Substitutions in a nanobody designed against the competence regulator ComK

The starting design is a 114-residue nanobody (VHH) modelled against a Bacillota protein annotated as control of competence regulator ComK (YlbF/YmcA-like), possibly a single domain of it. All structures and binding effects described here are predictions, and none has been measured.

Target sequence: MGLFSKKKKEKIDFDAVFKEQYKSINQLMMQANDELDFVIKESLLKVVVEKYDELLMLIDQGAQFDKAHFQSLKESAVHQLESVHQINQDC

Starting design: QVQLQESGGGLVQAGGSLRLSCAASGSNFSRYLMGWYRQAPGKQREFVAISLGSIIIYAGSVKGRFTISRDNAKNTVYLQMNSLEPEDTAVYYCNVSRRGTDYWGQGTQVTVSA

The predicted pose of the binder on its target:
Amino acid sequence: MGLFSKKKKEKIDFDAVFKEQYKSINQLMMQANDELDFVIKESLLKVVVEKYDELLMLIDQGAQFDKAHFQSLKESAVHQLESVHQINQDC
Amino acid sequence: QVQLQESGGGLVQAGGSLRLSCAASGSNFSRYLMGWYRQAPGKQREFVAISLGSIIIYAGSVKGRFTISRDNAKNTVYLQMNSLEPEDTAVYYCNVSRRGTDYWGQGTQVTVSA
Repeated sequence: MGLFSKKKKEKIDFDAVFKEQYKSINQLMMQANDELDFVIKESLLKVVVEKYDELLMLIDQGAQFDKAHFQSLKESAVHQLESVHQINQDC
Repeated sequence: QVQLQESGGGLVQAGGSLRLSCAASGSNFSRYLMGWYRQAPGKQREFVAISLGSIIIYAGSVKGRFTISRDNAKNTVYLQMNSLEPEDTAVYYCNVSRRGTDYWGQGTQVTVSA
């Protein structure tokens, strides 16, 4: 990428960043699964979905993980969020 | 075509503060890595800070002193630089990146006098 026109760019270890983000997602999912207040549960799941979007962007930046696999995991979290949202709306 | 414009550089005494801004023209950049790099005379360009959504990473030499933030509505990334030292003297470059394609600004000079 533009080798003669650019100064060297220090590489960021996107695999390491990905792994830390995925740990955070899993911790939030554990919190959401234990949460009895469905308004709080919905808020936790919203954060989970946002963090999955960031995880997919890390793959776009070069993290060496299967994008289709993690896209599927995000869609499962979105489905859970939609279910909880519907419960909160029906009250 | 992405165009980046840095501003906010200047001369400041050690211990002082500056705030850099980088406005990106074009489409929505909420899904892009945006950040700051710097290059001192005779040295290689080095990483300072990046932002990707809620993910923020700092170089060790600036952690605790510099703060990156972004305003996605304005396509603008900021670098608040506090407790400046002469070793922070460099040209500071804004970077926007997606899928291995990098866009760079022209740079803004920051000079920290003893």

Residues are numbered sequentially along each chain, without an antibody numbering scheme. The binder's CDR2 lies against target helices: L52 rests on M57 and L58, I55 fits against V17, Q21 and L58, and S54 hydrogen-bonds to the target's E54 through both backbone and side chain. In CDR1, L33 meets the target's Q61, while framework F47 covers I12 in a target loop. In CDR3, R99 forms a salt bridge with the target's D60 but also lies near its positively charged K67.

Trial 1 introduces S97E in CDR3, and the variant performs about as well in silico as the starting design. The serine only grazes the target's Q61, whereas the glutamate forms salt bridges with its K8 and K9. The binder repositions, bringing L33, Y37 and N95 to those lysines while I55 leaves the target's V17. Gains and losses may cancel, and the substitution is not kept.

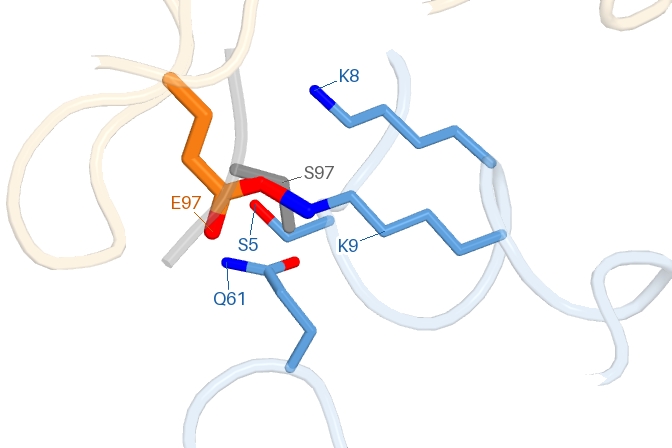
S97E with target residues S5, K8, K9 and Q61, showing the old side chain in gray, the new one in orange and the target in blue. Dashes in these pictures mark polar contacts in a single prediction; only those that persist from model to model count as bonds in the text.

Trial 2 makes S54A in CDR2, which underperforms the starting design in silico. Alanine keeps the backbone hydrogen bond to the target's E54 but lacks the hydroxyl for the side-chain bond. The binder also moves, placing its E46 near the target's E10. Either the lost bond or this meeting of negative charges could contribute, and serine stays.

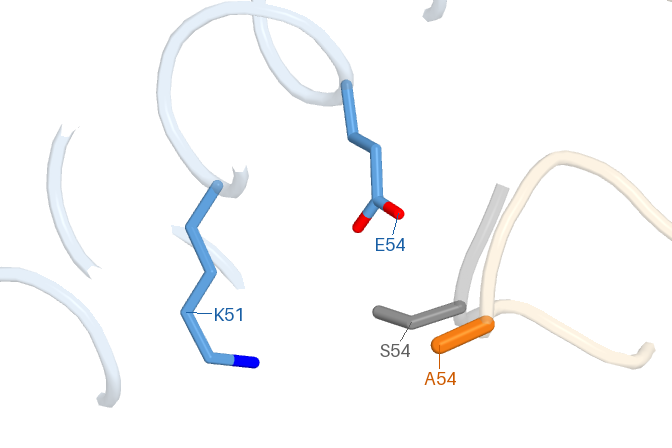
S54A with target residues K51 and E54.

In trial 3, R99F in CDR3 leaves predicted performance essentially unchanged. Phenylalanine lies against the target's D60 in an altered pose, giving up the salt bridge but also removing a positive charge near its K67. These effects may offset each other, and arginine is retained.

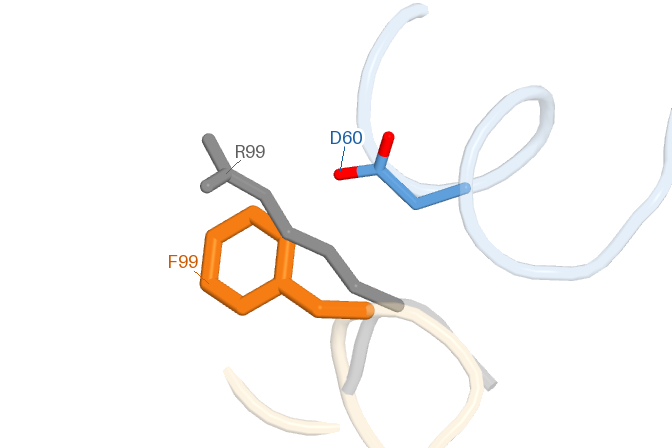
R99F with target residue D60, the old binder overlaid on the new pose.

Trial 4 tests G100R in CDR3, with no appreciable computed effect. Glycine brushes the target's M1, and arginine finds no lasting partner even though the binder resettles. The added charge appears to go unused and is not adopted.

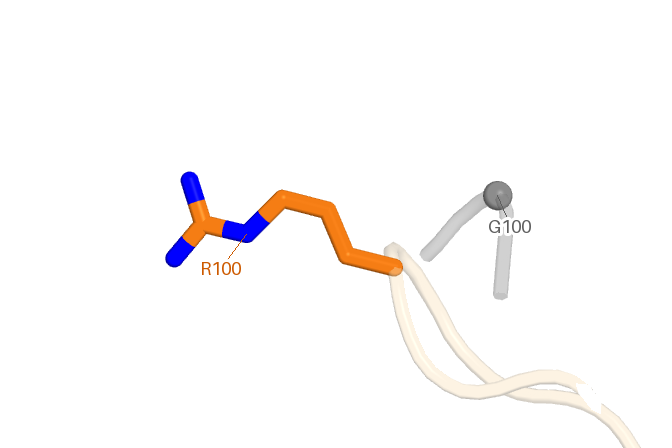
G100R, with no target residue near enough to be drawn.

With S97Y, trial 5 underperforms in silico. The slight contact with the target's Q61 gives way to a ring lying against D60, and the displaced binder gains a hydrogen bond from S54 to the target's K51. These contacts do not explain the decline, and the starting design remains the best so far.

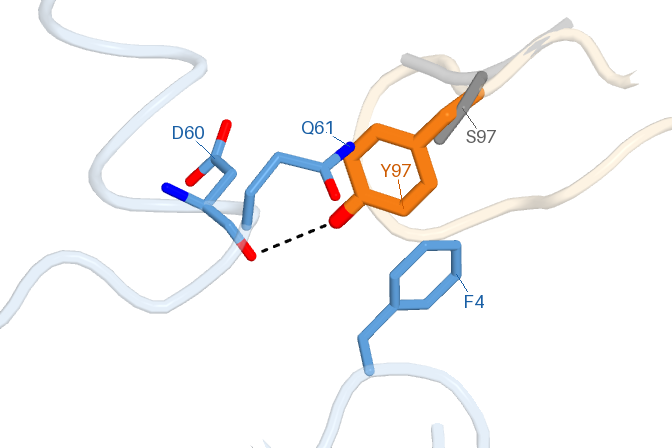
S97Y with target residues F4, D60 and Q61, the old binder overlaid on the new pose.

Trial 6 makes I55L in CDR2 and underperforms by a wide margin in silico. Isoleucine sits against the target's V17, Q21 and L58, but with leucine the binder cannot be placed reliably. The two residues are equal in size and differ in where they branch, which suggests that shape matters here. Isoleucine stays.

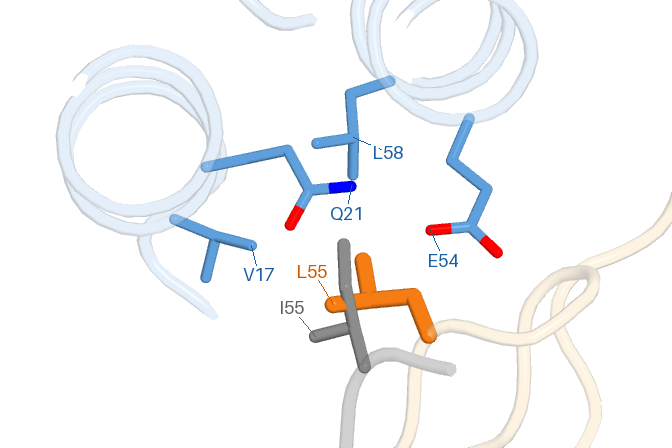
I55L with target residues V17, Q21, E54 and L58.

In trial 7, N95E at the base of CDR3 outperforms the starting design in silico. Asparagine has no persistent contact with the target, whereas glutamate forms a salt bridge with its K9. As the binder adjusts, R98 pairs with the target's D60, and I55 trades contact with Q21 for E54. The new charge pairs probably account for the gain, and this variant becomes the best design so far.

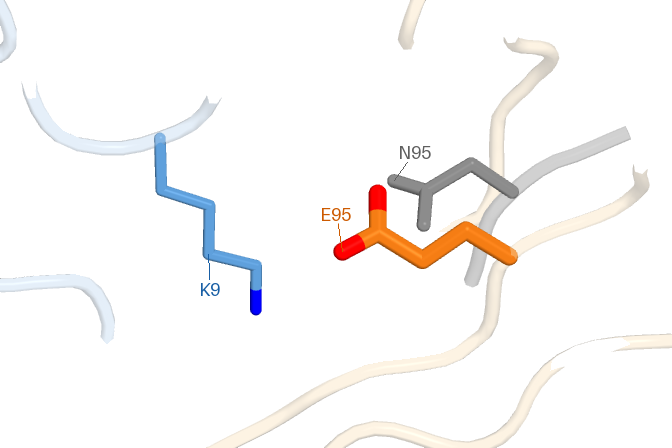
N95E with target residue K9.

Trial 8 adds S97K, which heavily underperforms the best design so far in silico. The backbone of S97 now hydrogen-bonds to the target's Q61, but lysine merely leans against that residue. The binder moves, and although I55 regains Q21, E95 separates from the target's K9, R31 from D53 and I50 from F14. A positive charge is plausibly unwelcome so near the target's lysines, and serine is retained.

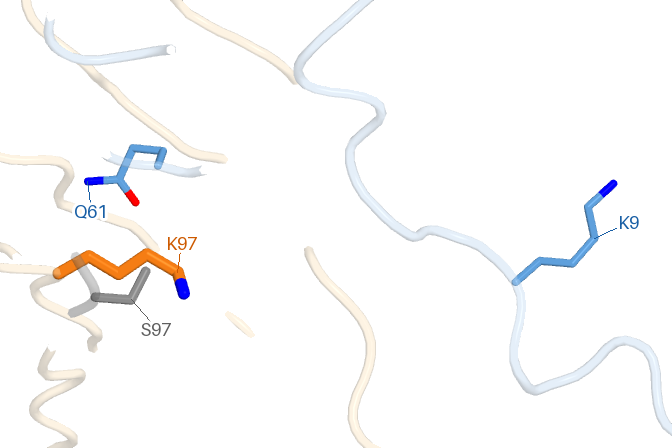
S97K with target residues K9 and Q61.

Trial 9 brings D102E to CDR3 and outperforms the best design so far in silico. Both acids form a salt bridge with the target's K9, and the binder's I50 loses contact with F14. The longer glutamate may reach the lysine more comfortably, although the contacts alone do not show why it helps. It is carried forward with N95E.

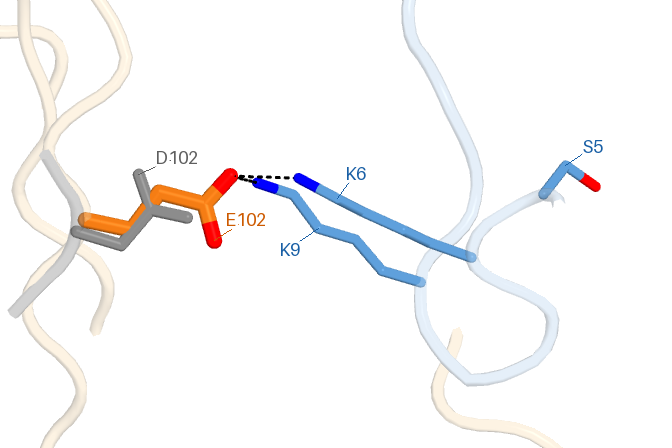
D102E with target residues S5, K6 and K9.

In trial 10, I57L in CDR2 gives a design that outperforms its parent in silico. Leucine keeps the hydrophobic contact with the target's V17, and framework R45 comes to rest against the target's K9. A subtly better fit is a possible reason. The best design so far now carries N95E, D102E and I57L.

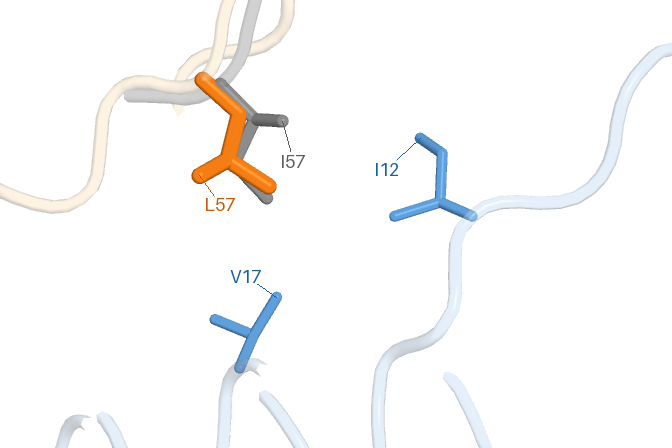
I57L with target residues I12 and V17.

Trial 11 makes I56L, also in CDR2, and predicted performance holds level. Neither side chain engages the target consistently, which probably explains the indifference. The substitution is left out.

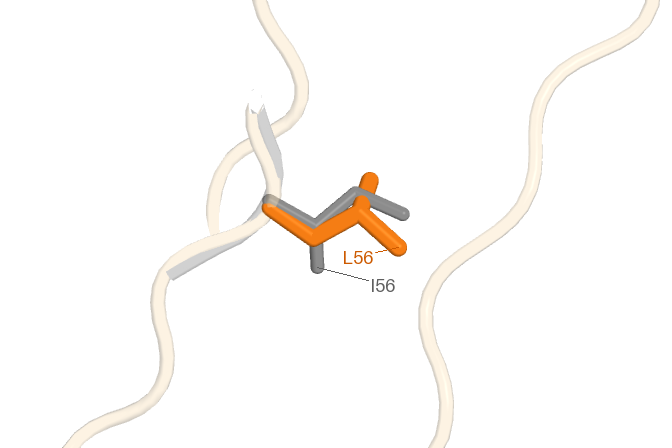
I56L, with no target residue within drawing range.

Trial 12 introduces G53T in CDR2, and the variant underperforms severely in silico. Glycine just skims the target's E54 and M57, while threonine leaves the complex without a dependable predicted arrangement. A branched side chain may crowd the helix or disfavor a turn that glycine permits. Glycine remains.

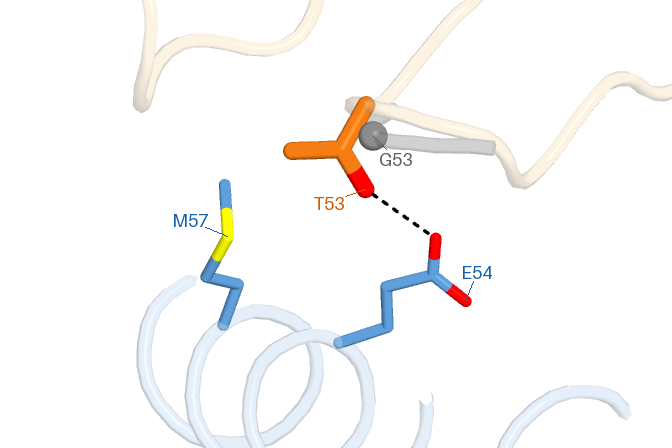
G53T with target residues E54 and M57.

Trial 13 applies S54A to the best design so far, and the two are comparable in silico. As in trial 2, the side-chain hydrogen bond to the target's E54 disappears and the backbone bond survives, but this time the binder stays in place. The hydroxyl's value thus seems to depend on the rest of the interface. Serine is kept.

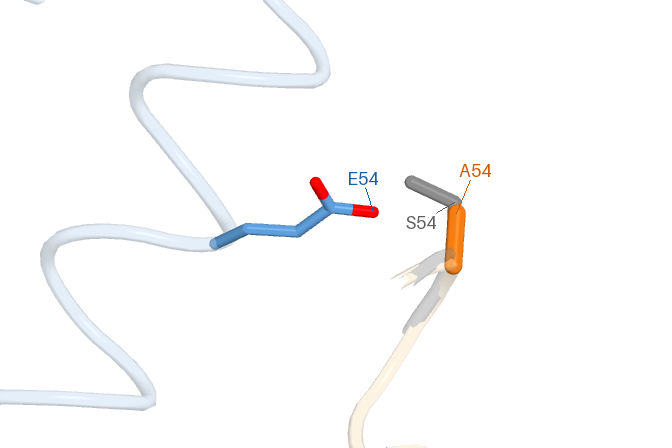
S54A with target residue E54.

In trial 14, R99K makes little difference to the prediction. Lysine loses the salt bridge with the target's D60 but still lies against it, keeps a hydrogen bond between their backbones and remains near the target's K67. As with R99F, this salt bridge appears dispensable. The substitution is not adopted.

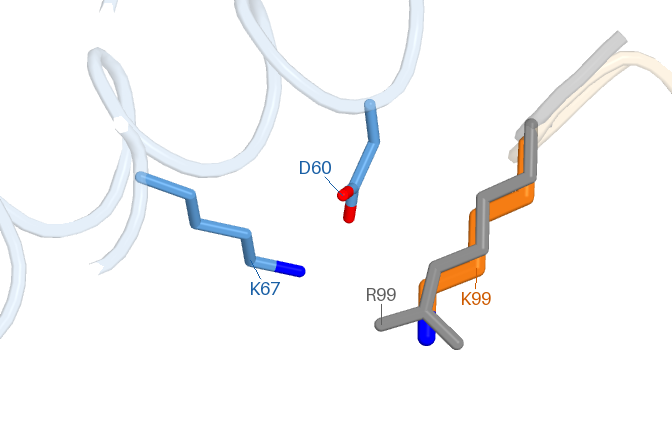
R99K with target residues D60 and K67.

Trial 15 tries R99I, which underperforms the best design so far in silico. Isoleucine keeps the backbone bond to the target's D60 and spreads over D60, Q61 and G62, while the binder's S97 loses a hydrogen bond to Q61. Since phenylalanine and lysine also give up the salt bridge without penalty, disturbance around Q61 by the branched side chain is the likelier cause. Arginine stays.

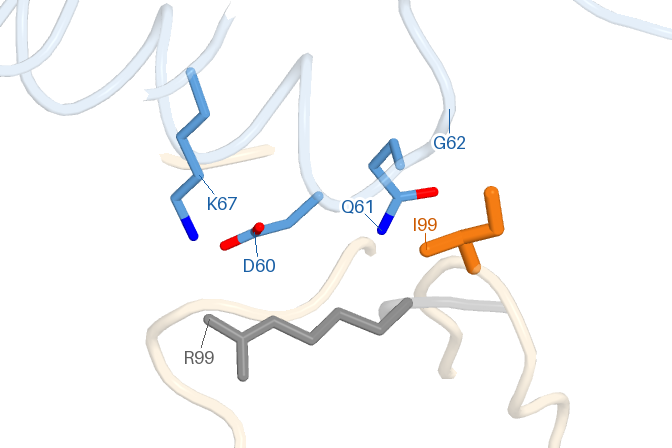
R99I with target residues D60, Q61, G62 and K67.

With I50E in CDR2, trial 16 underperforms sharply in silico. Isoleucine contacts the target's I12 and, in the current design, F14 again; glutamate keeps only I12. The binder's L57 gains contact with I12, but R45 loses its backbone hydrogen bonds to the target's K8 and E10 and its contact with K9. A charge on this hydrophobic patch is probably costly and may unseat the adjoining loop, so the substitution is discarded.

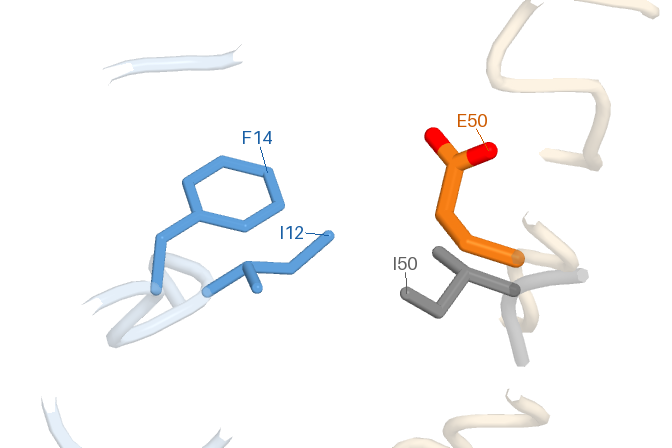
I50E with target residues I12 and F14.

Trial 17 makes L33I in CDR1 and greatly underperforms in silico. Leucine spans the target's F14 and Q61, whereas isoleucine reaches only Q61. CDR3 loosens too, losing a hydrogen bond from S97 to Q61, the salt bridge from R98 to D60 and the backbone bond from R99 to D60. Leucine's shape appears to support the neighboring loop, and it is retained.

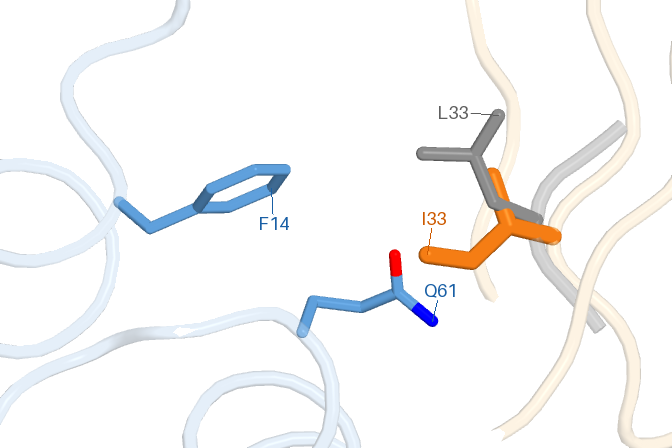
L33I with target residues F14 and Q61.

The best design overall is that of trial 10, combining I57L, N95E and D102E. It far outperforms the starting design in silico, and its interface is predicted with confidence.

Final design: QVQLQESGGGLVQAGGSLRLSCAASGSNFSRYLMGWYRQAPGKQREFVAISLGSIILYAGSVKGRFTISRDNAKNTVYLQMNSLEPEDTAVYYCEVSRRGTEYWGQGTQVTVSA

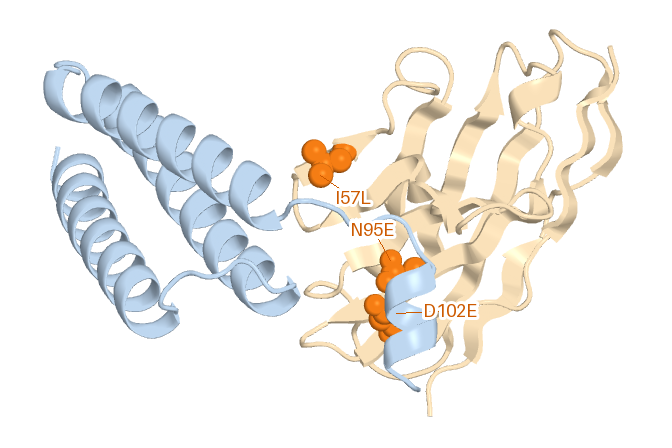
The whole final complex, with the target in pale blue, the binder in pale orange and side chains that differ from the start as orange spheres.

The predictions favor a binder that surrounds the target's K9, with glutamates at 95 and 102 supplying complementary charge, Y37, Q44, R45 and W104 lying alongside, and the R45 backbone bonded to the target's K8 and E10. They also favor closely fitted hydrophobic side chains: the binder's L33 against F14 and Q61, F47 against I12, I50 against I12 and F14, L52 and I55 against L58, and L57 against V17. Along the acidic helix, the binder's R31 pairs with D53, R98 pairs with D60, and the backbones of S54 and R99 bond to E54 and D60, while a small serine at 97 meets Q61.

The side chains at binder positions 54 and 99 allow some variation, and the substitutions tried at 56 and 100 have little effect. The predictions disfavor a negative charge at 50, threonine in place of G53, lysine or tyrosine at 97 and isoleucine at 99. Leucine and isoleucine should not be treated as interchangeable against this target: the exchange is favored at 57 but strongly disfavored at 33 and 55.